# Mutating a nanobody against an archaeal CARD domain-containing protein

The target is a CARD domain-containing protein from unclassified Candidatus Bathyarchaeota.

Target sequence: MARGERRRLLEGIVVLIRDTTWKCGRVERTVLEFLRNDIKGRGRARIKDMLERLEADGHKRSEFLDAIKRLEKRRIVKIMMPDSA

Starting nanobody, numbered sequentially along the chain: QVQLVESGGGSVQAGGSLRLSCAASGKTYIILAMGWFRQAPGKEREGVAALGVNSSRTYYADSVKGRFTVSLDNAKNTVYLQMNSLKPEDTALYYCAARTTYTRGRLSPEQYAYWGQGTQVTVSA

Predicted structure:
Amino acid sequence: MARGERRRLLEGIVVLIRDTTWKCGRVERTVLEFLRNDIKGRGRARIKDMLERLEADGHKRSEFLDAIKRLEKRRIVKIMMPDSA
Amino acid sequence: QVQLVESGGGSVQAGGSLRLSCAASGKTYIILAMGWFRQAPGKEREGVAALGVNSSRTYYADSVKGRFTVSLDNAKNTVYLQMNSLKPEDTALYYCAARTTYTRGRLSPEQYAYWGQGTQVTVSA
Repeated sequence: MARGERRRLLEGIVVLIRDTTWKCGRVERTVLEFLRNDIKGRGRARIKDMLERLEADGHKRSEFLDAIKRLEKRRIVKIMMPDSA
Repeated sequence: QVQLVESGGGSVQAGGSLRLSCAASGKTYIILAMGWFRQAPGKEREGVAALGVNSSRTYYADSVKGRFTVSLDNAKNTVYLQMNSLKPEDTALYYCAARTTYTRGRLSPEQYAYWGQGTQVTVSA
């Protein structure tokens, strides 16, 4: 995934659309568990806030962003970008 | 939902080394941090070392800095504590713990939700 795409993703919102962990690795399952435990029950989070709450930094931040994109490709989550307004 | 099992404790003379291991099982993907704590007889449990599982950051009590190293093997869901230059005052029951919620109290026992049974470390003069 391109560096500019990763930076843009930080401004997005990730939304859980399927409740599955089939063939998901550890990082993917961490994202899904975070979304499942949303205290407002909406199954969504600002990606920047989620990464802060998961304490992900450095290489780990990139790993989480790549995992979110893999989940999107499998239609397990969707990513909503704010710039379309 | 998370189980923790420590190993590697034992008796050693001052100046010696020990390596503690803590294997995590269950819903390990909910863990944000793992840490080592210790409790000597008649004293309160204190934080020794901790790391964030999603970062490269490590945290140490001042009394162990430069002597102890905490590390993580994500593939095995196992955290280690390498203890070098051991002193009699390091004698304690050592606990592995896991934290699943965000906090700034990285060595604060009350912030950790899951605990192992403990492994005894005894350092003789």

None of these binders has been made or assayed; all structures and binding effects are predictions.

## Round 1: p.Tyr102Phe

With p.Tyr102Phe in CDR3, predicted binding is essentially unchanged. The tyrosine lies against target Arg53 and Glu55, whereas phenylalanine, lacking the hydroxyl, meets target Phe34. Binder Asn54 also loses its backbone hydrogen bond to target Asp57. The gains and losses may roughly cancel, and the starting design remains the parent sequence.

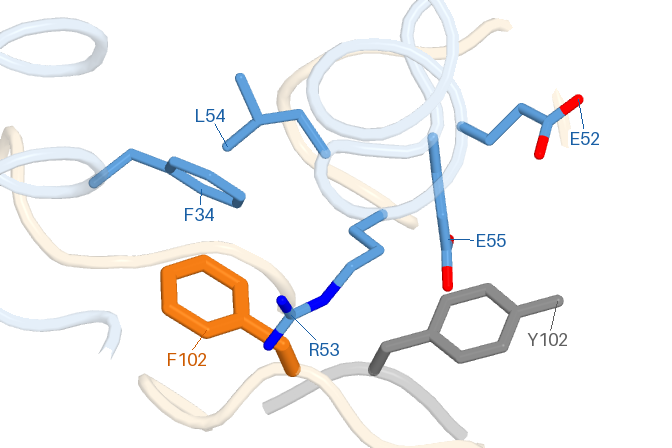
Close-up of p.Tyr102Phe, with the old side chain gray, the new one orange, and target Phe34, Glu52, Arg53, Leu54 and Glu55 blue. These views use one predicted model apiece and draw its polar contacts as dashes; the text goes by what most predictions agree on, which may be fewer bonds.

## Round 2: p.Ile30Pro

The CDR1 mutation p.Ile30Pro has a strongly negative predicted effect and is dropped. Isoleucine rests against Glu33 on a target helix, but the proline variant cannot be placed reliably on the target. Proline restricts the backbone and removes its amide hydrogen, so it may distort the loop.

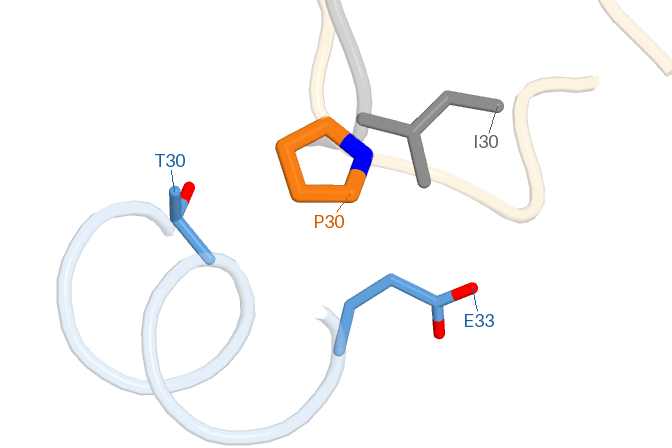
The p.Ile30Pro variant laid onto the parent's pose, beside target Thr30 and Glu33.

## Round 3: p.Tyr29Phe

Predicted binding stays about the same with p.Tyr29Phe in CDR1, so the parent sequence stands. Tyrosine contacts target Glu33 and hydrogen-bonds through its backbone to target Thr30. Phenylalanine keeps no stable contact, and the backbone bond between binder Asn54 and target Asp57 disappears. However, binder Ile30 gains hydrophobic packing with target Phe34 and Leu54, which may compensate.

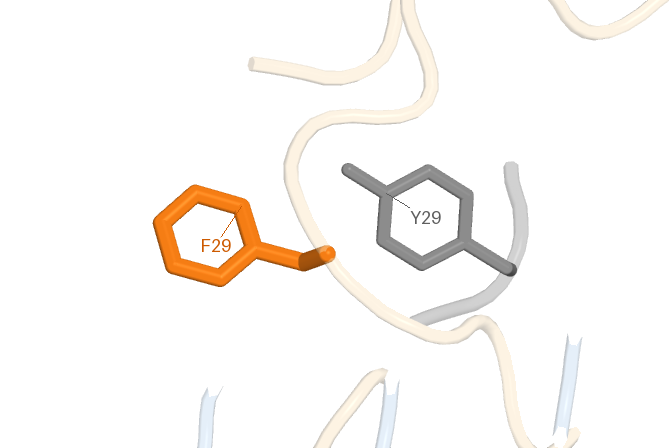
The p.Tyr29Phe site, with the old binder laid onto the new pose and no target residue near enough to draw.

## Round 4: p.Ser55Arg

In CDR2, p.Ser55Arg sharply reduces predicted binding and is discarded. Serine only grazes target Glu55, Asp57 and Lys60, and with arginine no convincing binding mode emerges. The nearby acids might seem to invite a positive charge, but the long side chain may not fit, or may be repelled by target Lys60.

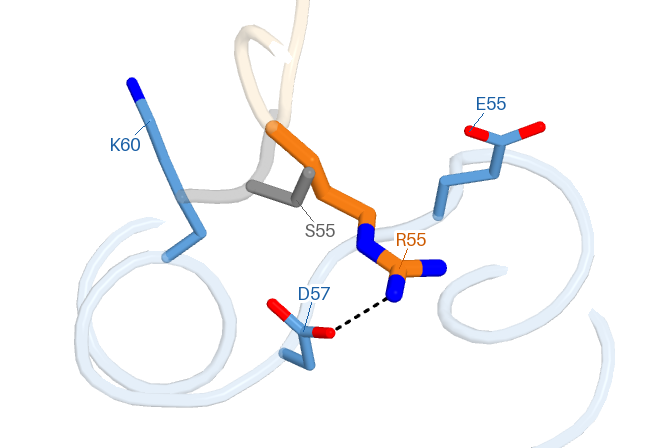
The p.Ser55Arg mutation with target Glu55, Asp57 and Lys60.

## Round 5: p.Arg106Lys

The predicted effect of p.Arg106Lys in CDR3 is positive, and the variant becomes the parent sequence. Arginine has no consistent partner on the target, while lysine just reaches Glu55 in a target loop. Both are positively charged, so the benefit may come from how lysine's smaller tip sits near that acid, though such light contact is thin evidence.

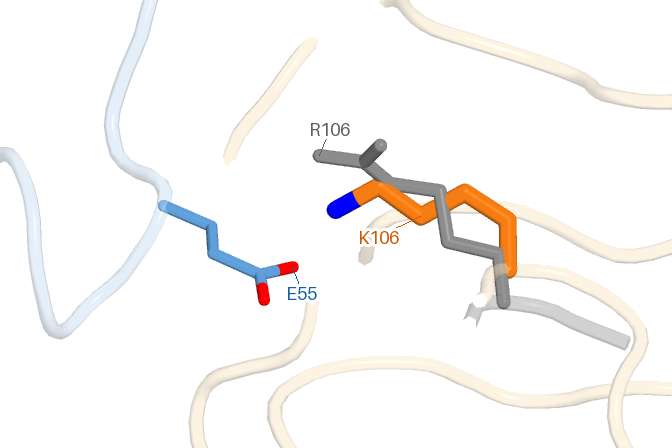
The p.Arg106Lys mutation beside target Glu55.

## Round 6: p.Tyr29Ile

Predicted binding is reduced by p.Tyr29Ile, and CDR1 keeps its tyrosine. In the current parent, that residue lies against target Arg29 and Glu33 and retains its backbone bond to target Thr30. Isoleucine loses these contacts, while binder Ile30 picks up target Phe34 and Leu54. Phenylalanine makes a similar trade without a penalty, so the contacts alone do not explain the difference; an aromatic ring may help shape the loop.

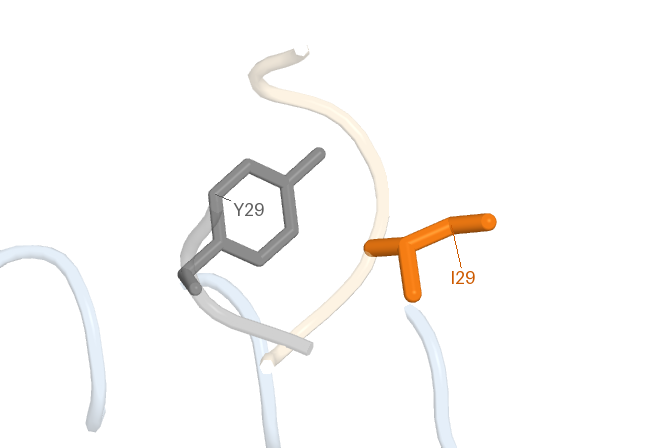
The p.Tyr29Ile site, with the old binder superposed on the new pose and no target residue within drawing range.

## Round 7: p.Asn54Gly

Introducing p.Asn54Gly into CDR2 greatly reduces predicted binding, and the mutation is not kept. Asparagine hydrogen-bonds to target Arg26 and the backbone of target Leu54, nestles against target Ala56 and Phe64, and pairs backbone to backbone with target Asp57. The glycine variant has no dependable placement. Removing the side chain probably dismantles this network and loosens the loop.

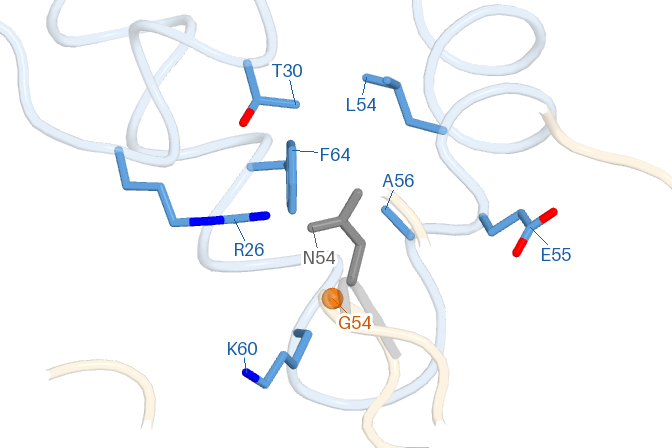
The p.Asn54Gly variant laid onto the parent's pose, with target residues including Arg26, Leu54, Ala56 and Phe64.

## Round 8: p.Leu32Pro

For p.Leu32Pro in CDR1, the predicted effect is strongly negative, so leucine stays. It sits against target Leu54 and Glu55, where a helix gives way to a loop. With proline, the arrangement of the complex becomes uncertain. Lost hydrophobic contact, backbone strain or both could be responsible.

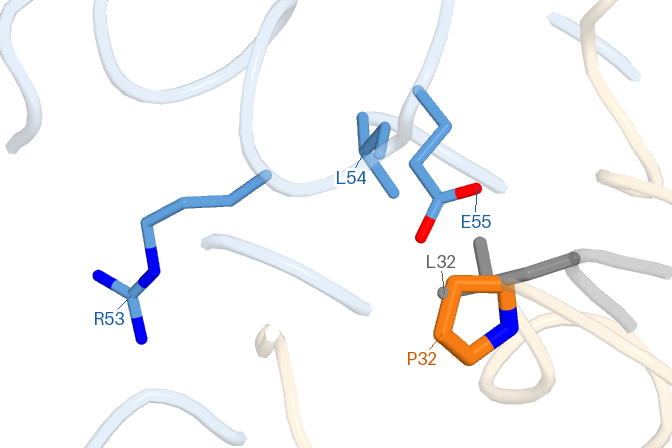
The p.Leu32Pro mutation with target Arg53, Leu54 and Glu55.

## Round 9: p.Lys106Gln

The CDR3 mutation p.Lys106Gln reduces predicted binding and is set aside. Lysine brushes target Glu55, whereas neutral glutamine makes no lasting contact. Taken with the arginine result, this suggests that both positive charge and its exact placement matter here.

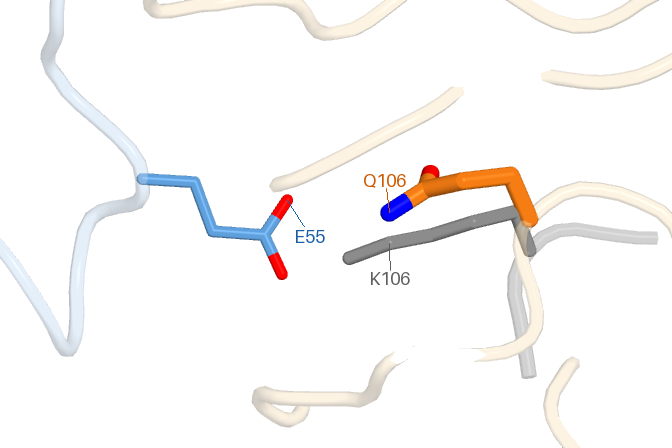
The p.Lys106Gln mutation beside target Glu55.

## Round 10: p.Asn54Val

Predicted binding is greatly reduced with p.Asn54Val in CDR2, leaving the parent sequence as it is. Valine is close to asparagine in size, but its side chain cannot hydrogen-bond to target Arg26 or the target Leu54 backbone, and no reliable complex is predicted. Simply filling the space appears insufficient.

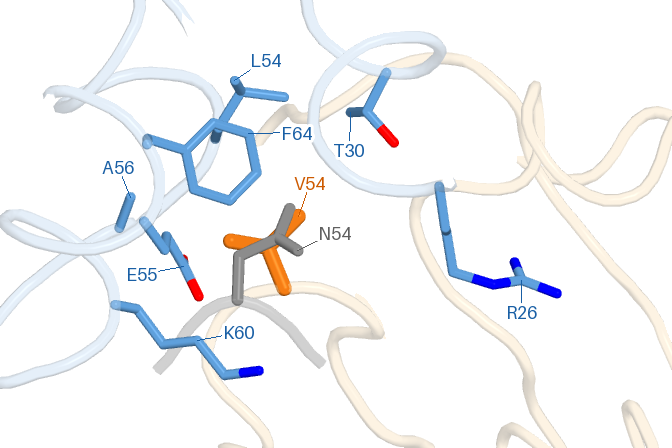
The p.Asn54Val mutation among target residues including Arg26, Leu54, Ala56 and Phe64.

## Round 11: p.Ser55Ile

With p.Ser55Ile in CDR2, the predicted effect is strongly negative, and serine is retained. Its glancing contacts with target Glu55, Asp57 and Lys60 give way to an uncertain binding mode. A branched hydrophobic group plausibly suits this charged patch poorly.

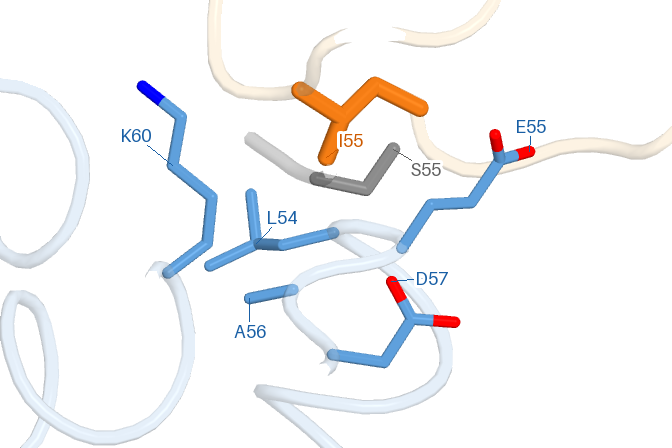
The p.Ser55Ile mutation with target Leu54, Glu55, Ala56, Asp57 and Lys60.

## Round 12: p.Gly105Arg

In CDR3, p.Gly105Arg greatly improves predicted binding and joins p.Arg106Lys in the parent sequence. Neither glycine nor arginine holds a stable contact with the target, so direct contacts do not explain the gain. Replacing glycine might stiffen CDR3, or the added charge might favor the acidic target loop. Neighboring binder Lys106 forms a salt bridge with target Glu55 in this design, which would fit an indirect effect.

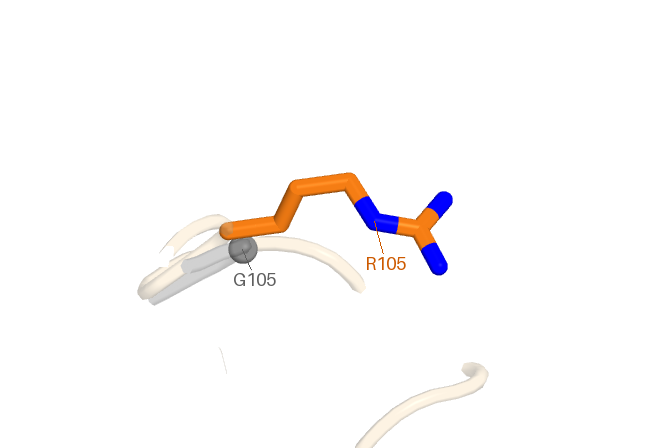
The p.Gly105Arg site, with no target residue close enough to show.

## Round 13: p.Tyr29Asp

The predicted effect of p.Tyr29Asp in CDR1 is large and negative, so it is not adopted. Aspartate stays against target Arg29 and forms a salt bridge with it, but gives up tyrosine's contacts with target Thr30 and Glu33. Target Asp57 gains a hydrogen bond from binder Ser55 and loses its backbone bond with binder Asn54. The new charge pair apparently cannot replace what the aromatic residue provides.

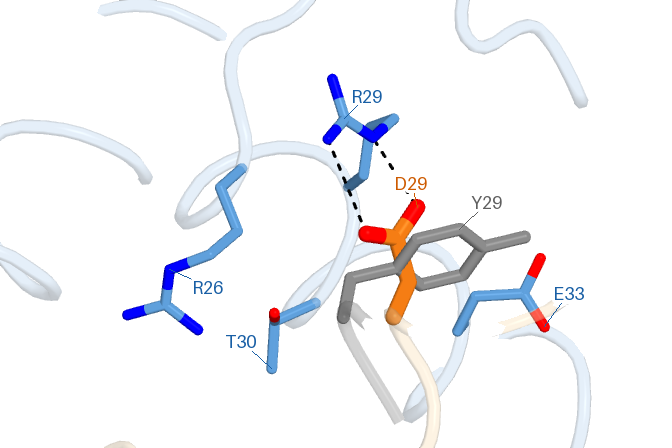
The p.Tyr29Asp mutation with target Arg26, Arg29, Thr30 and Glu33.

## Round 14: p.Asn54His

Placing p.Asn54His in CDR2 sharply reduces predicted binding, and asparagine stays. Histidine preserves the packing with target Ala56 and Phe64 and the backbone pairing with target Asp57. It also leans on target Leu54, but the hydrogen bonds to that residue's backbone and to target Arg26 are gone. Together with glycine and valine, this points to asparagine's precise hydrogen-bonding geometry as the likely requirement.

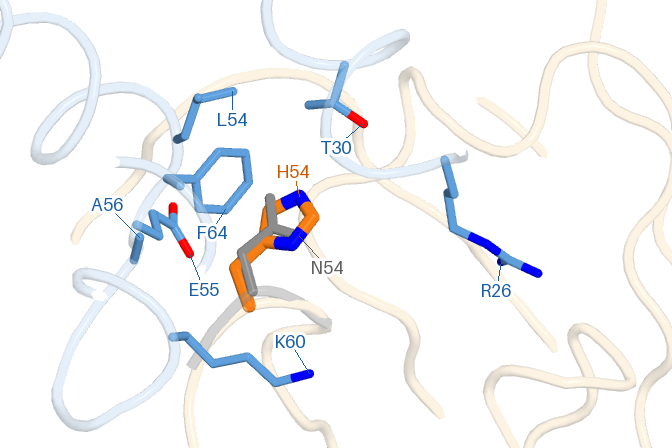
The p.Asn54His mutation among target residues including Arg26, Leu54, Ala56 and Phe64.

## Round 15: p.Ser55Ala

Predicted binding is much reduced by p.Ser55Ala in CDR2, which is also dropped. Alanine skims target Glu55, Asp57 and Lys60 just as serine does, yet binder Asn54 loses its backbone bond to target Asp57. Bulk cannot explain this result. Since arginine, isoleucine and alanine all fare poorly, serine's small polar side chain may help hold the loop in shape.

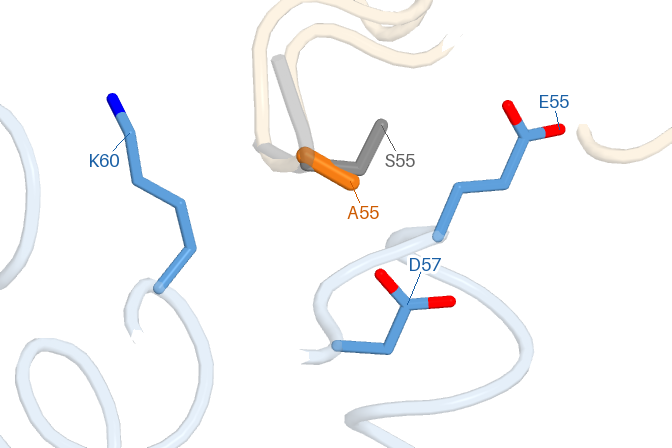
The p.Ser55Ala mutation with target Glu55, Asp57 and Lys60.

## Round 16: p.Arg99Ala

The CDR3 mutation p.Arg99Ala has a strongly negative predicted effect and is not carried forward. Arginine's salt bridge to target Glu55 vanishes, and alanine finds no stable partner. Binder Lys27 also loses its salt bridge to target Glu33, while target Leu54 loses its packing with binder Leu32 and its hydrogen bond from binder Asn54.

Binder Ser55 now rests on target Glu55, and both it and the backbone of binder Ser56 hydrogen-bond to target Asp57, without making up the loss. Such widespread changes suggest that binder Arg99 helps align the whole interface.

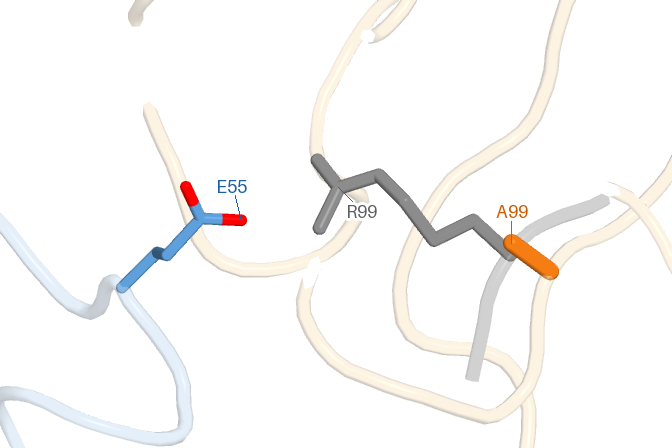
The p.Arg99Ala mutation beside target Glu55.

## The resulting design and what this target wants

The best design carries p.Gly105Arg + p.Arg106Lys, with a confidently modelled interface and greatly improved predicted binding over the start.

Final sequence: QVQLVESGGGSVQAGGSLRLSCAASGKTYIILAMGWFRQAPGKEREGVAALGVNSSRTYYADSVKGRFTVSLDNAKNTVYLQMNSLKPEDTALYYCAARTTYTRRKLSPEQYAYWGQGTQVTVSA

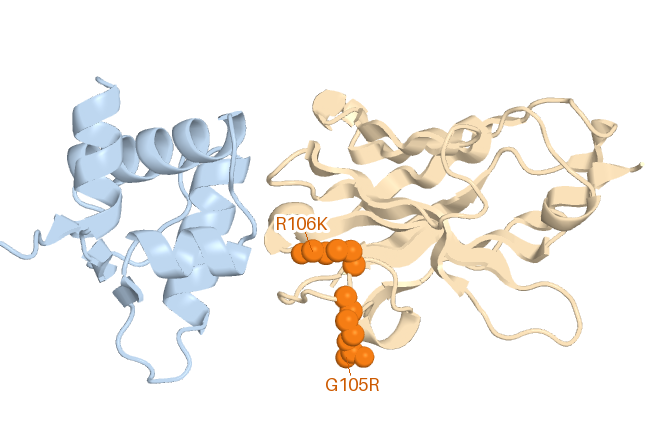
The whole final complex, with the target pale blue, the binder pale orange and the side chains of p.Gly105Arg + p.Arg106Lys as orange spheres.

The predictions favor positive side chains facing the target's acidic loop. Binder Arg99 and Lys106 pair with target Glu55, and binder Arg57, never varied here, pairs with target Asp57. Arginine is also strongly preferred to glycine at binder position 105, apparently for indirect reasons.

In CDR2, they favor asparagine at position 54, hydrogen-bonded to target Arg26 and the target Leu54 backbone, with serine beside it at 55. In CDR1, they favor an aromatic residue at 29 and the aliphatic Ile30 and Leu32, which cover target Glu33 and Leu54 respectively. Binder Lys27 adds a salt bridge to target Glu33.

The changes to avoid, by these predictions, are proline at binder positions 30 and 32, isoleucine or aspartate at 29, and loss of positive charge at 99 or 106. Every replacement tried for binder Asn54 or Ser55 is also heavily disfavored, even though the serine hardly contacts the target.